# Side-chain substitutions in an antibody Fv directed at DNA polymerase III subunit chi

The target is the chi subunit of DNA polymerase III, the bacterial replicative polymerase, from Thiopseudomonas alkaliphila. Its site is a largely helical surface with adjoining loops, where acidic and polar side chains lie beside hydrophobic ones.

Target sequence: MRVEFYVLPSQDNADRLRAACRLAVKAWRANWPTIIRCADEAEAETVNQLLWTFRSDCFIPHDLITENPQSPVLIASDHSLPNNQGLLISLHPTPYAEPNHFSRIIEIVNQAPNTLQQCRQNFVHYRKLQLNPQRVEL

Starting Fv: VH: EVKLVESGGGLVQPGGSLKLSCAASGITFSDYWMSWVRQTPEKRLEWVAYIRYDGSKQYYPDTVKGRFTISRDNAKNSLYLQMSSLRSEDTAMYYCARTRRSRDSGRGMDVWGAGTTVTVSS VL: DIQMTQSPSSLSASLGGKVTITCKASQDVLRLLAWYQHKPGKGPRLLIQYQSPSSPDIPSRFTGSGSGRDYSFSISNLEPEDIAIYYCLQYLELFTFGGGTQLEIK

Co-folded model of the target and the binder:
């Protein structure tokens, strides 16, 4: 299992949402089951909207987990997540309780002060679980 | 025809309380997120509350957080706004509005009521 | 919190003319921006969202454009019923309205 922290240079949350959408498109094209885990239900609705309209040349099958849990790209927040051995893209402030449900976890962070503090706490959490988290500067 | 009708506005003293209601008809009410939005005397629109279609999550701006409570009763097709610790700056026309769930289009507030007036004055 | 700066605060134009209203966001809103028309005695009317008409019933003379932080709304072939206050709304992170623009027709 790989745990990576993708660190963006800006403080704007829009860049985190954009990065999550781009990663989901890449993962779907590679046939990886993918879950985007948002901070709350309102953010999940926004990400679902963005994936509909993200790029004119790019349509991927996606659904909110509460509406169609069988979709290849799922959007969730505080829900229990299936063990699909795929990719977890996290926008959520805390780690998912069962990281072993996934083969790869990518935490998307930026330079916003609260996000950096949450990133440090989550990094320590994964290290205590012996998952050897890595930092990727973007 | 989709229709949203607000009621419960009136004159109230500072520090007082008031409960607004919004009756929905012509829709499956439980399909929609709902909002309260107010227009101040200066003609600014301010969003003041947002509630998930099943009532499980509520959102507020800092200006009203802790003083206003949004709720819904899907069996009665009704939306509510409980306001407490009212201040003069809460004087406004209050509207209820619906938002579609994000399935294929935007999440703009697409249907609004005609509003109910709240005046906070001594 | 995302701030929306709408300009101008008021404008006056002739029947059959064209006007343009702008909104600037304090950060990128990923084109999640709407435009509303508000007349006295009625609730606001959603005209444009995601730079497209909100429904087939919206006249084609209402248009929206923009990306990033900078958005524009235009009304062509102005009609008397277009006298209203117009507002932008960002809906990327909850909701923030612009300050409004009063349109008069002379």
């Amino acid at each position: 299992m790989r745990v990576e922290f993708y660190v963006l240079p800006s403080q704007d949350n829009a860049d985190r949402l954009r990065a999550a959408c781009r990663l989901a498109v890449k993962a779907w094209r590679a046939n990886w089951p993918t879950i985007i885990r948002c901070a709350d239900e309102a953010e999940a609705e926004t990400v679902n909207q963005l994936l509909w309209t993200f790029r004119s040349d790019c349509f991927i099958p996606h659904d909110l987990i509460t509406e169609n849990p069988q979709s290849p790209v799922l959007i969730a927040s505080d829900h229990s997540l299936p063990n699909n051995q795929g990719l977890l893209i996290s926008l959520h402030p805390t780690p998912y309780a069962e990281p072993n449900h996934f083969s790869r976890i990518i935490e998307i962070v930026n330079q916003a002060p609260n996000t950096l503090q949450q990133c440090r706490q989550n990094f320590v959490h994964y290290r205590k679980l012996q998952l050897n988290p890595q930092r990727v500067e973007l | 025809e989709v229709k949203l009708v607000e009621s419960g506005g009136g004159l109230v003293q500072p520090g007082g309380s008031l409960k607004l209601s919004c009756a929905a008809s012509g829709i499956t009410f439980s399909d929609y997120w709902m909002s309260w939005v107010r227009q101040t005397p200066e003609k600014r629109l301010e969003w003041v509350a947002y509630i998930r279609y099943d009532g499980s999550k509520q959102y507020y701006p800092d200006t009203v957080k802790g003083r206003f409570t949004i709720s819904r009763d899907n069996a009665k097709n009704s939306l509510y706004l409980q306001m407490s610790s009212l201040r003069s700056e809460d004087t406004a026309m209050y509207y209820c509005a619906r938002t579609r769930r994000s399935r294929d289009s935007g999440r703009g507030m697409d249907v609004w009521g005609a509003g109910t007036t709240v005046t906070v004055s001594s | 919190d995302i701030q929306m700066t709408q300009s101008p605060s008021s404008l006056s134009a002739s029947l059959g003319g064209k006007v343009t209203i702008t909104c600037k966001a304090s950060q990128d809103v990923l084109r999640l921006l709407a435009w509303y028309q508000h007349k006295p005695g009625k609730g606001p009317r959603l005209l444009i969202q995601y730079q497209s008409p909100s429904s087939p019933d919206i006249p084609s003379r209402f248009t929206g454009s923009g990306s990033g932080r900078d958005y524009s709304f235009s009304i062509s072939n102005l009609e008397p019923e277009d006298i209203a206050i117009y507002y932008c709304l960002q809906y990327l992170e909850l909701f923030t309205f612009g300050g409004g623009t009063q349109l008069e027709i002379k």

All structures and binding outcomes here are predictions drawn from modeled interfaces, and none has been measured. Binder residues carry the prefix H: (heavy chain) or L: (light chain), target residues carry none, and numbering runs sequentially along each chain. Each candidate is made from, and compared with, the best design so far, termed the incumbent.

## 1. H:Y32S/L:L30F

H:Y32 in CDR-H1 makes no steady contact, whereas L:L30 in CDR-L1 rests against A14 and L50. On this prediction, H:Y32S/L:L30F would make binding far weaker. No reliable pose emerges. Phenylalanine may fit the leucine's space poorly, or the tyrosine may support its own loop; the pair cannot be separated.

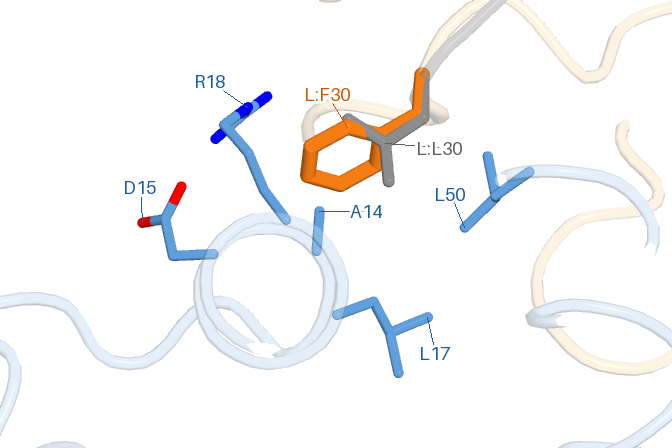
L:L30F near A14, L17 and L50, with the old side chain gray, the new one orange and target residues blue. Throughout, dashed lines are the polar contacts of just the one model drawn; the text follows the consensus of the predictions, so the two can differ.

## 2. L:L32K

L:L32, also in CDR-L1, lies against L50. The predicted consequence of L:L32K for complex formation is a large loss. The model finds no convincing arrangement of the complex. A contact between two leucines shelters both from water, and a charged, polar side chain is probably a poor replacement.

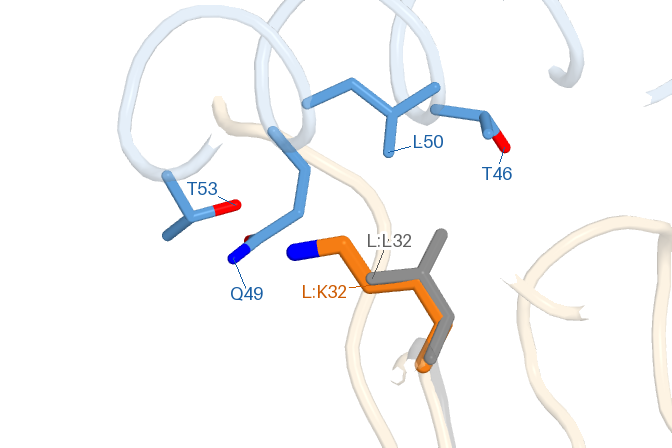
L:L32K beside Q49, L50 and T53.

## 3. H:R101L/H:D104R

In CDR-H3, H:R101 forms a salt bridge with E67, and H:D104 only grazes W52. The H:R101L/H:D104R variant is predicted to bind the target far worse. Its placement is uncertain. Leucine cannot pair with E67, and the charge reversal could disturb an already arginine-rich loop, so either substitution may be responsible.

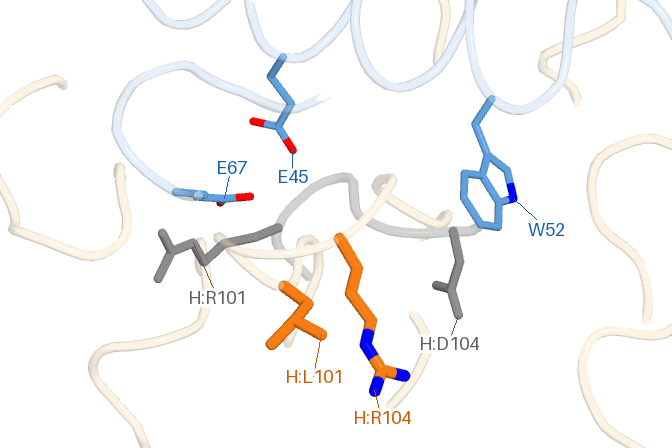
H:R101L/H:D104R with E45, W52 and E67.

## 4. L:L30R/L:Y91R

L:L30 contacts A14 and L50, while L:Y91 in CDR-L3 has only a marginal contact with T46. The L:L30R/L:Y91R variant is predicted to show much weaker binding than the incumbent. No dependable pose is obtained. Arginine at L:30 would bring charge into a hydrophobic patch near R18, a plausible but unisolated cause.

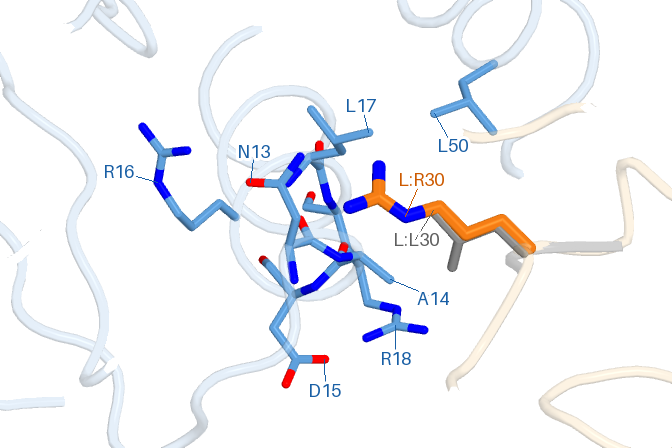
L:L30R near A14, L17, R18 and L50.

## 5. H:S105R

H:S105 in CDR-H3 hydrogen-bonds to Q49 through its backbone. Following H:S105R, the target is predicted to be bound better than by the incumbent. The arginine makes no steady contact in this model, so the contacts do not explain the gain. The substitution is carried forward.

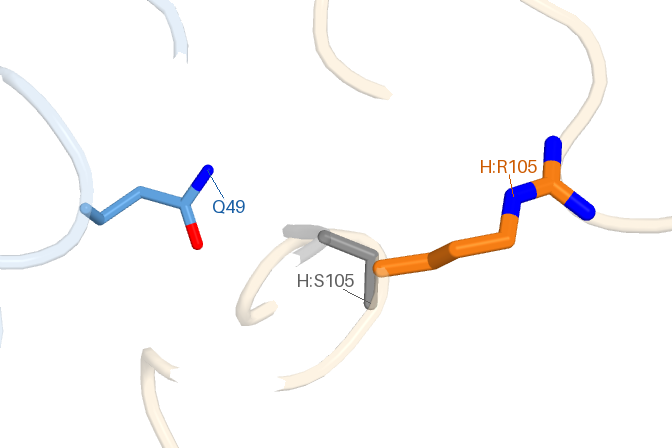
H:S105R beside Q49.

## 6. H:S102K

H:S102 in CDR-H3 sits against E45, N48 and Q49, hydrogen-bonding to the first two. According to the prediction, H:S102K would weaken binding greatly. The Fv no longer takes up a well-defined position. Although lysine complements the charge of E45, it is probably too long for a space where a small hydroxyl makes close hydrogen bonds.

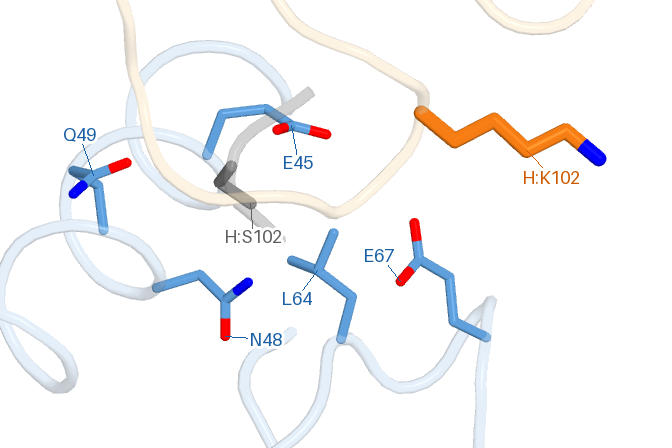
H:S102K among E45, N48 and Q49.

## 7. H:R52W

H:R52 in CDR-H2 lies against E41 and forms a salt bridge with it. For complex formation, H:R52W brings a large predicted loss. No credible pose results. Tryptophan is rigid and uncharged, and presumably deprives the carboxylate of its partner while adding awkward bulk.

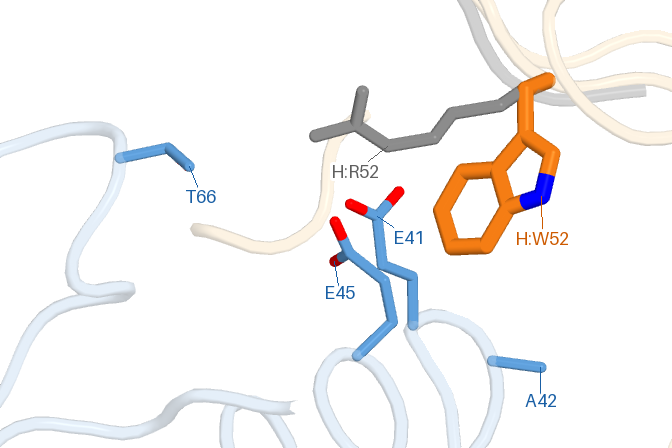
H:R52W with E41, A42 and E45.

## 8. H:Y59L

H:Y59 in CDR-H2 covers D40 and A42 and hydrogen-bonds to the A42 backbone. The H:Y59L variant is expected to bind far worse. The model cannot place it with confidence. A shorter, branched leucine probably fails to reproduce the flat surface that the ring presents to these residues.

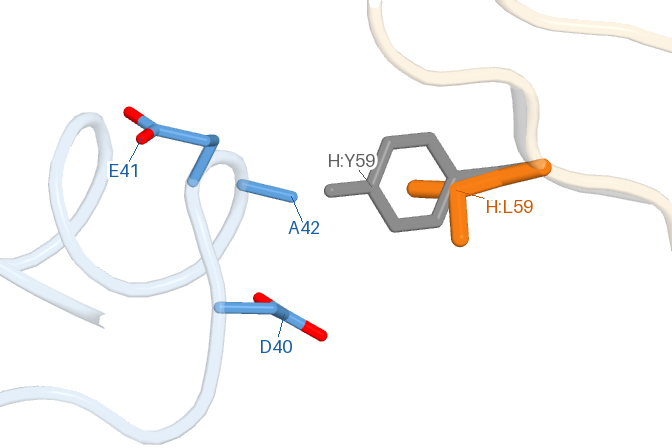
H:Y59L beside D40, E41 and A42.

## 9. H:W33D/L:Y50R

H:W33 in CDR-H1 rests on E41 and E45; L:Y50 in CDR-L2 rests on T53 and hydrogen-bonds to its backbone. The H:W33D/L:Y50R variant is expected to show much weaker binding than the incumbent. Its pose is unresolved. Aspartate facing two glutamates should be repelled, but two aromatic contacts are removed together, and their shares are unknown.

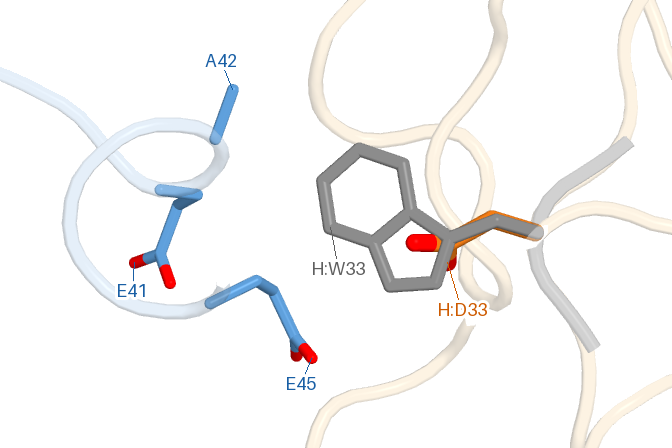
H:W33D near E41, A42 and E45.

## 10. H:G106F/L:L32S

H:G106 in CDR-H3 lightly brushes Q49, and L:L32 contacts L50. After H:G106F/L:L32S, the target is predicted to be bound far less well. No trustworthy complex is modeled. Serine, like lysine earlier, would remove the hydrophobic partner of L50, although phenylalanine could also crowd or stiffen the loop at the glycine.

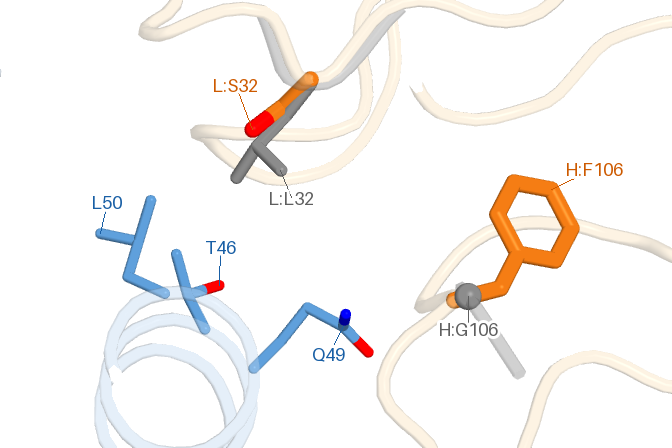
H:G106F/L:L32S with T46, Q49 and L50.

## 11. H:K57S/L:E93Q

H:K57 in CDR-H2 leans on E41, and L:E93 in CDR-L3 hydrogen-bonds to N13. On this prediction, H:K57S/L:E93Q would make binding stronger. Both new residues only skim those partners, so added contacts do not account for the result. Removing a negative charge near D12 and D15 might help, but neither substitution is tested alone. Both enter the incumbent.

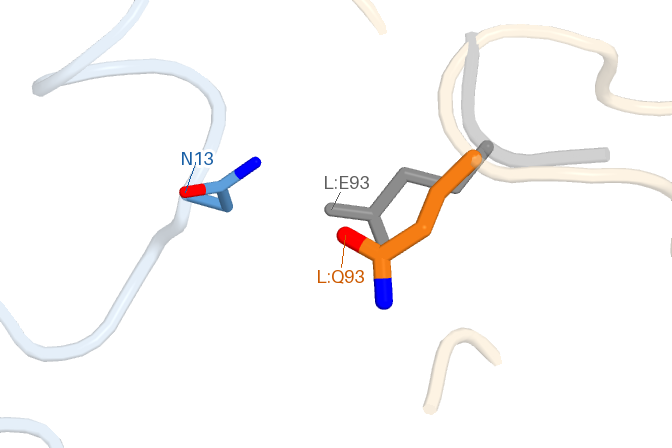
L:E93Q beside N13.

## 12. L:L30T

Here L:L30, which contacts A14 and L50, is changed on its own. The computed effect of L:L30T on complex formation is a large loss. No reliable pose remains. Threonine is shorter and more polar, and probably cannot span the two residues. Together with the phenylalanine and arginine candidates, this suggests that both shape and hydrophobicity matter here.

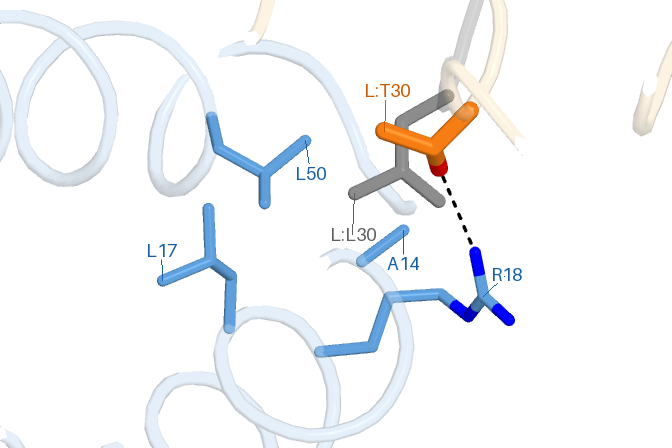
L:L30T near A14, L17 and L50.

## 13. H:R101V

H:R101 retains its salt bridge with E67 in the incumbent. The H:R101V variant is expected to bind the target worse. Valine makes only glancing contact with E45, and although H:R103 gains a contact with W52, H:S102 loses its packing and hydrogen bonds with E45. The cost may therefore lie partly in how the neighboring serine is positioned.

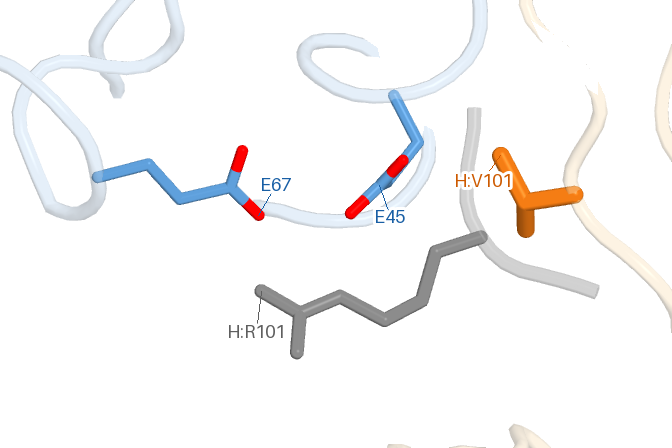
H:R101V with E45 and E67.

## 14. H:T99H/H:R107M

In CDR-H3, H:T99 has no steady contact, while H:R107 lies against E45 and Q49 and hydrogen-bonds to T46. The H:T99H/H:R107M variant is predicted to show stronger binding than the incumbent.

Methionine packs against all three target residues, and histidine makes no steady contact. The H:R101 salt bridge with E67 disappears, as do backbone hydrogen bonds from H:S102 to E45 and from H:R105 to Q49, the latter present in the incumbent by this stage. These interactions thus appear dispensable here. A flexible, nonpolar side chain may fit this helix face better, though histidine could contribute by shaping the loop. Both substitutions are kept.

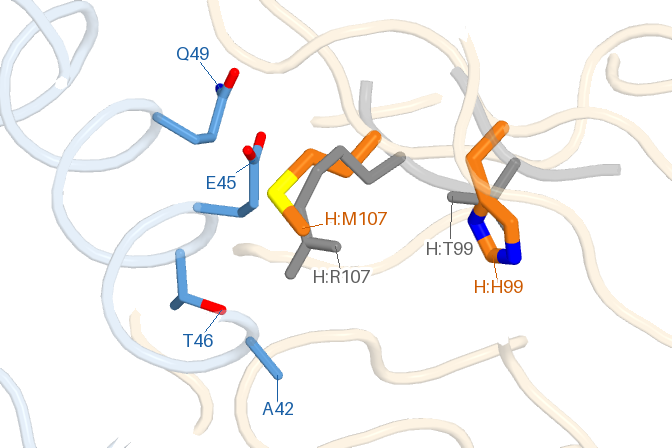
H:T99H/H:R107M with E45, T46 and Q49.

## 15. H:Y50L/L:L30R

H:Y50 in CDR-H2 scarcely reaches A42, and L:L30 still contacts A14 and L50. Following H:Y50L/L:L30R, the target is expected to be bound far worse than by the incumbent. The pose is again indeterminate. Every replacement of L:L30 has accompanied a large predicted loss, making the arginine the likelier cause, though H:Y50L may contribute.

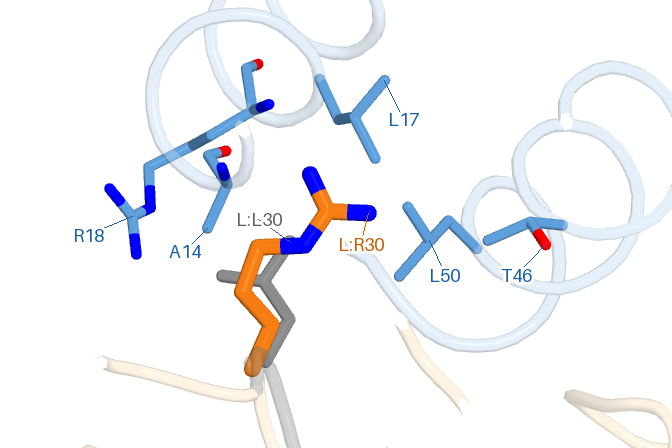
L:L30R near A14, R18 and L50.

## 16. H:R105S

H:R105 now rests against W52, and H:R105S restores the starting residue. By this prediction, the substitution would leave binding about the same. Serine makes only faint contact with Q49. The earlier advantage of arginine seems to depend on the surrounding sequence, and its contact with W52 appears to add little. The incumbent keeps H:R105.

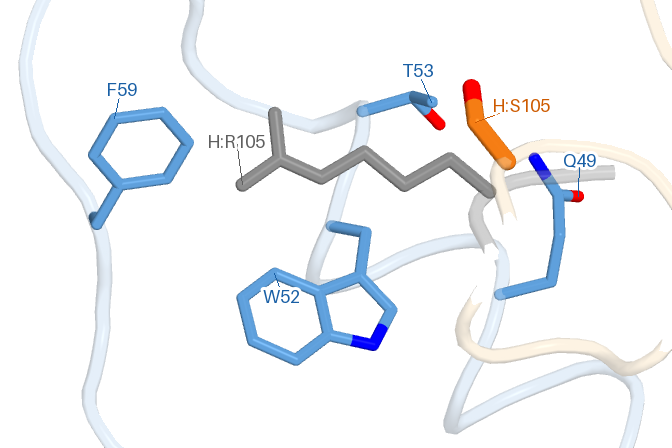
H:R105S near Q49 and W52.

## 17. H:Y59F/L:Y91R

H:Y59 covers D40 and A42 and bonds to the A42 backbone, while L:Y91 just reaches T46. For complex formation, H:Y59F/L:Y91R makes little predicted difference.

Phenylalanine keeps the packing without the hydrogen bond, and arginine hydrogen-bonds to T46 and Q49 and packs against Q49. Meanwhile, H:W33 loses contact with A42, and H:S102 and H:M107 lose their packing on E45, so gains and losses may cancel. Compared with H:Y59L, the result suggests that the ring matters more than its hydroxyl. The tolerance of L:Y91R also points toward L:L30R as the problem in candidate 4. Neither substitution is adopted.

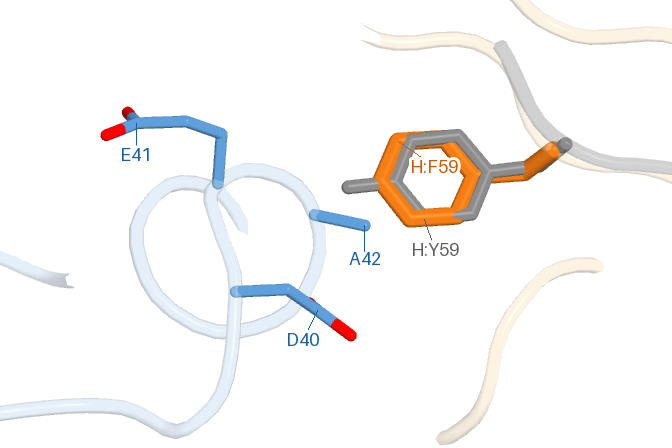
H:Y59F beside D40, E41 and A42.

## The resulting design

The best design is candidate 14, which carries H:K57S/H:T99H/H:S105R/H:R107M/L:E93Q. It is predicted to bind far better than the starting Fv, and its interface is modeled with confidence.

Final Fv: VH: EVKLVESGGGLVQPGGSLKLSCAASGITFSDYWMSWVRQTPEKRLEWVAYIRYDGSSQYYPDTVKGRFTISRDNAKNSLYLQMSSLRSEDTAMYYCARHRRSRDRGMGMDVWGAGTTVTVSS VL: DIQMTQSPSSLSASLGGKVTITCKASQDVLRLLAWYQHKPGKGPRLLIQYQSPSSPDIPSRFTGSGSGRDYSFSISNLEPEDIAIYYCLQYLQLFTFGGGTQLEIK

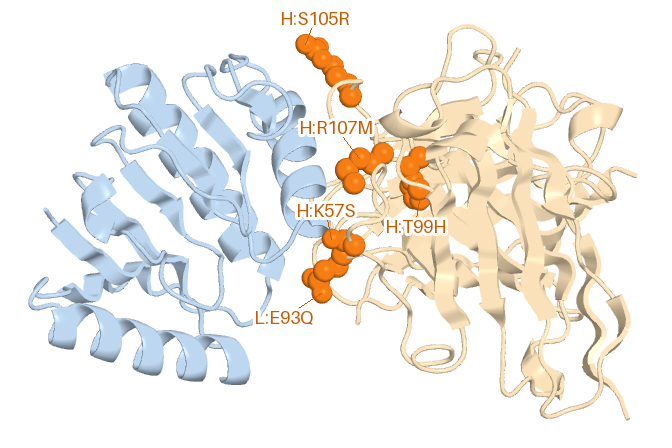
The whole final complex, with the target pale blue, the binder pale orange and side chains that differ from the start as orange spheres.

## What the target asks of a binder

On the light-chain side, the predictions favor hydrophobic cover for A14, L17 and L50. Leucines at L:30 and L:32 have the strongest support, since even single substitutions there bring large predicted losses. L:L92 against A14 and L17, L:D28 paired with R18, and L:Y50 on T53 complete this side, though their individual importance is untested.

On the heavy-chain side, the predictions favor arginine at H:52 for E41, an aromatic ring at H:59 over D40 and A42, and a small hydrogen-bonding residue at H:102 between E45 and N48. H:W33 covers E41, A42 and E45, and H:R103 pairs with E67. Arginine is preferred to valine at H:101, even though its salt bridge does not persist. Methionine at H:107, serine at H:57 and glutamine at L:93 are favored as members of paired substitutions, while H:105 accepts either arginine or serine in the final design.

The predictions argue against charged or small polar residues facing L50, long side chains at H:102, loss of the positive charge at H:52 and, less certainly, an acid at H:33. Although much of the site is acidic, they favor positive charge only where the side chain also fits.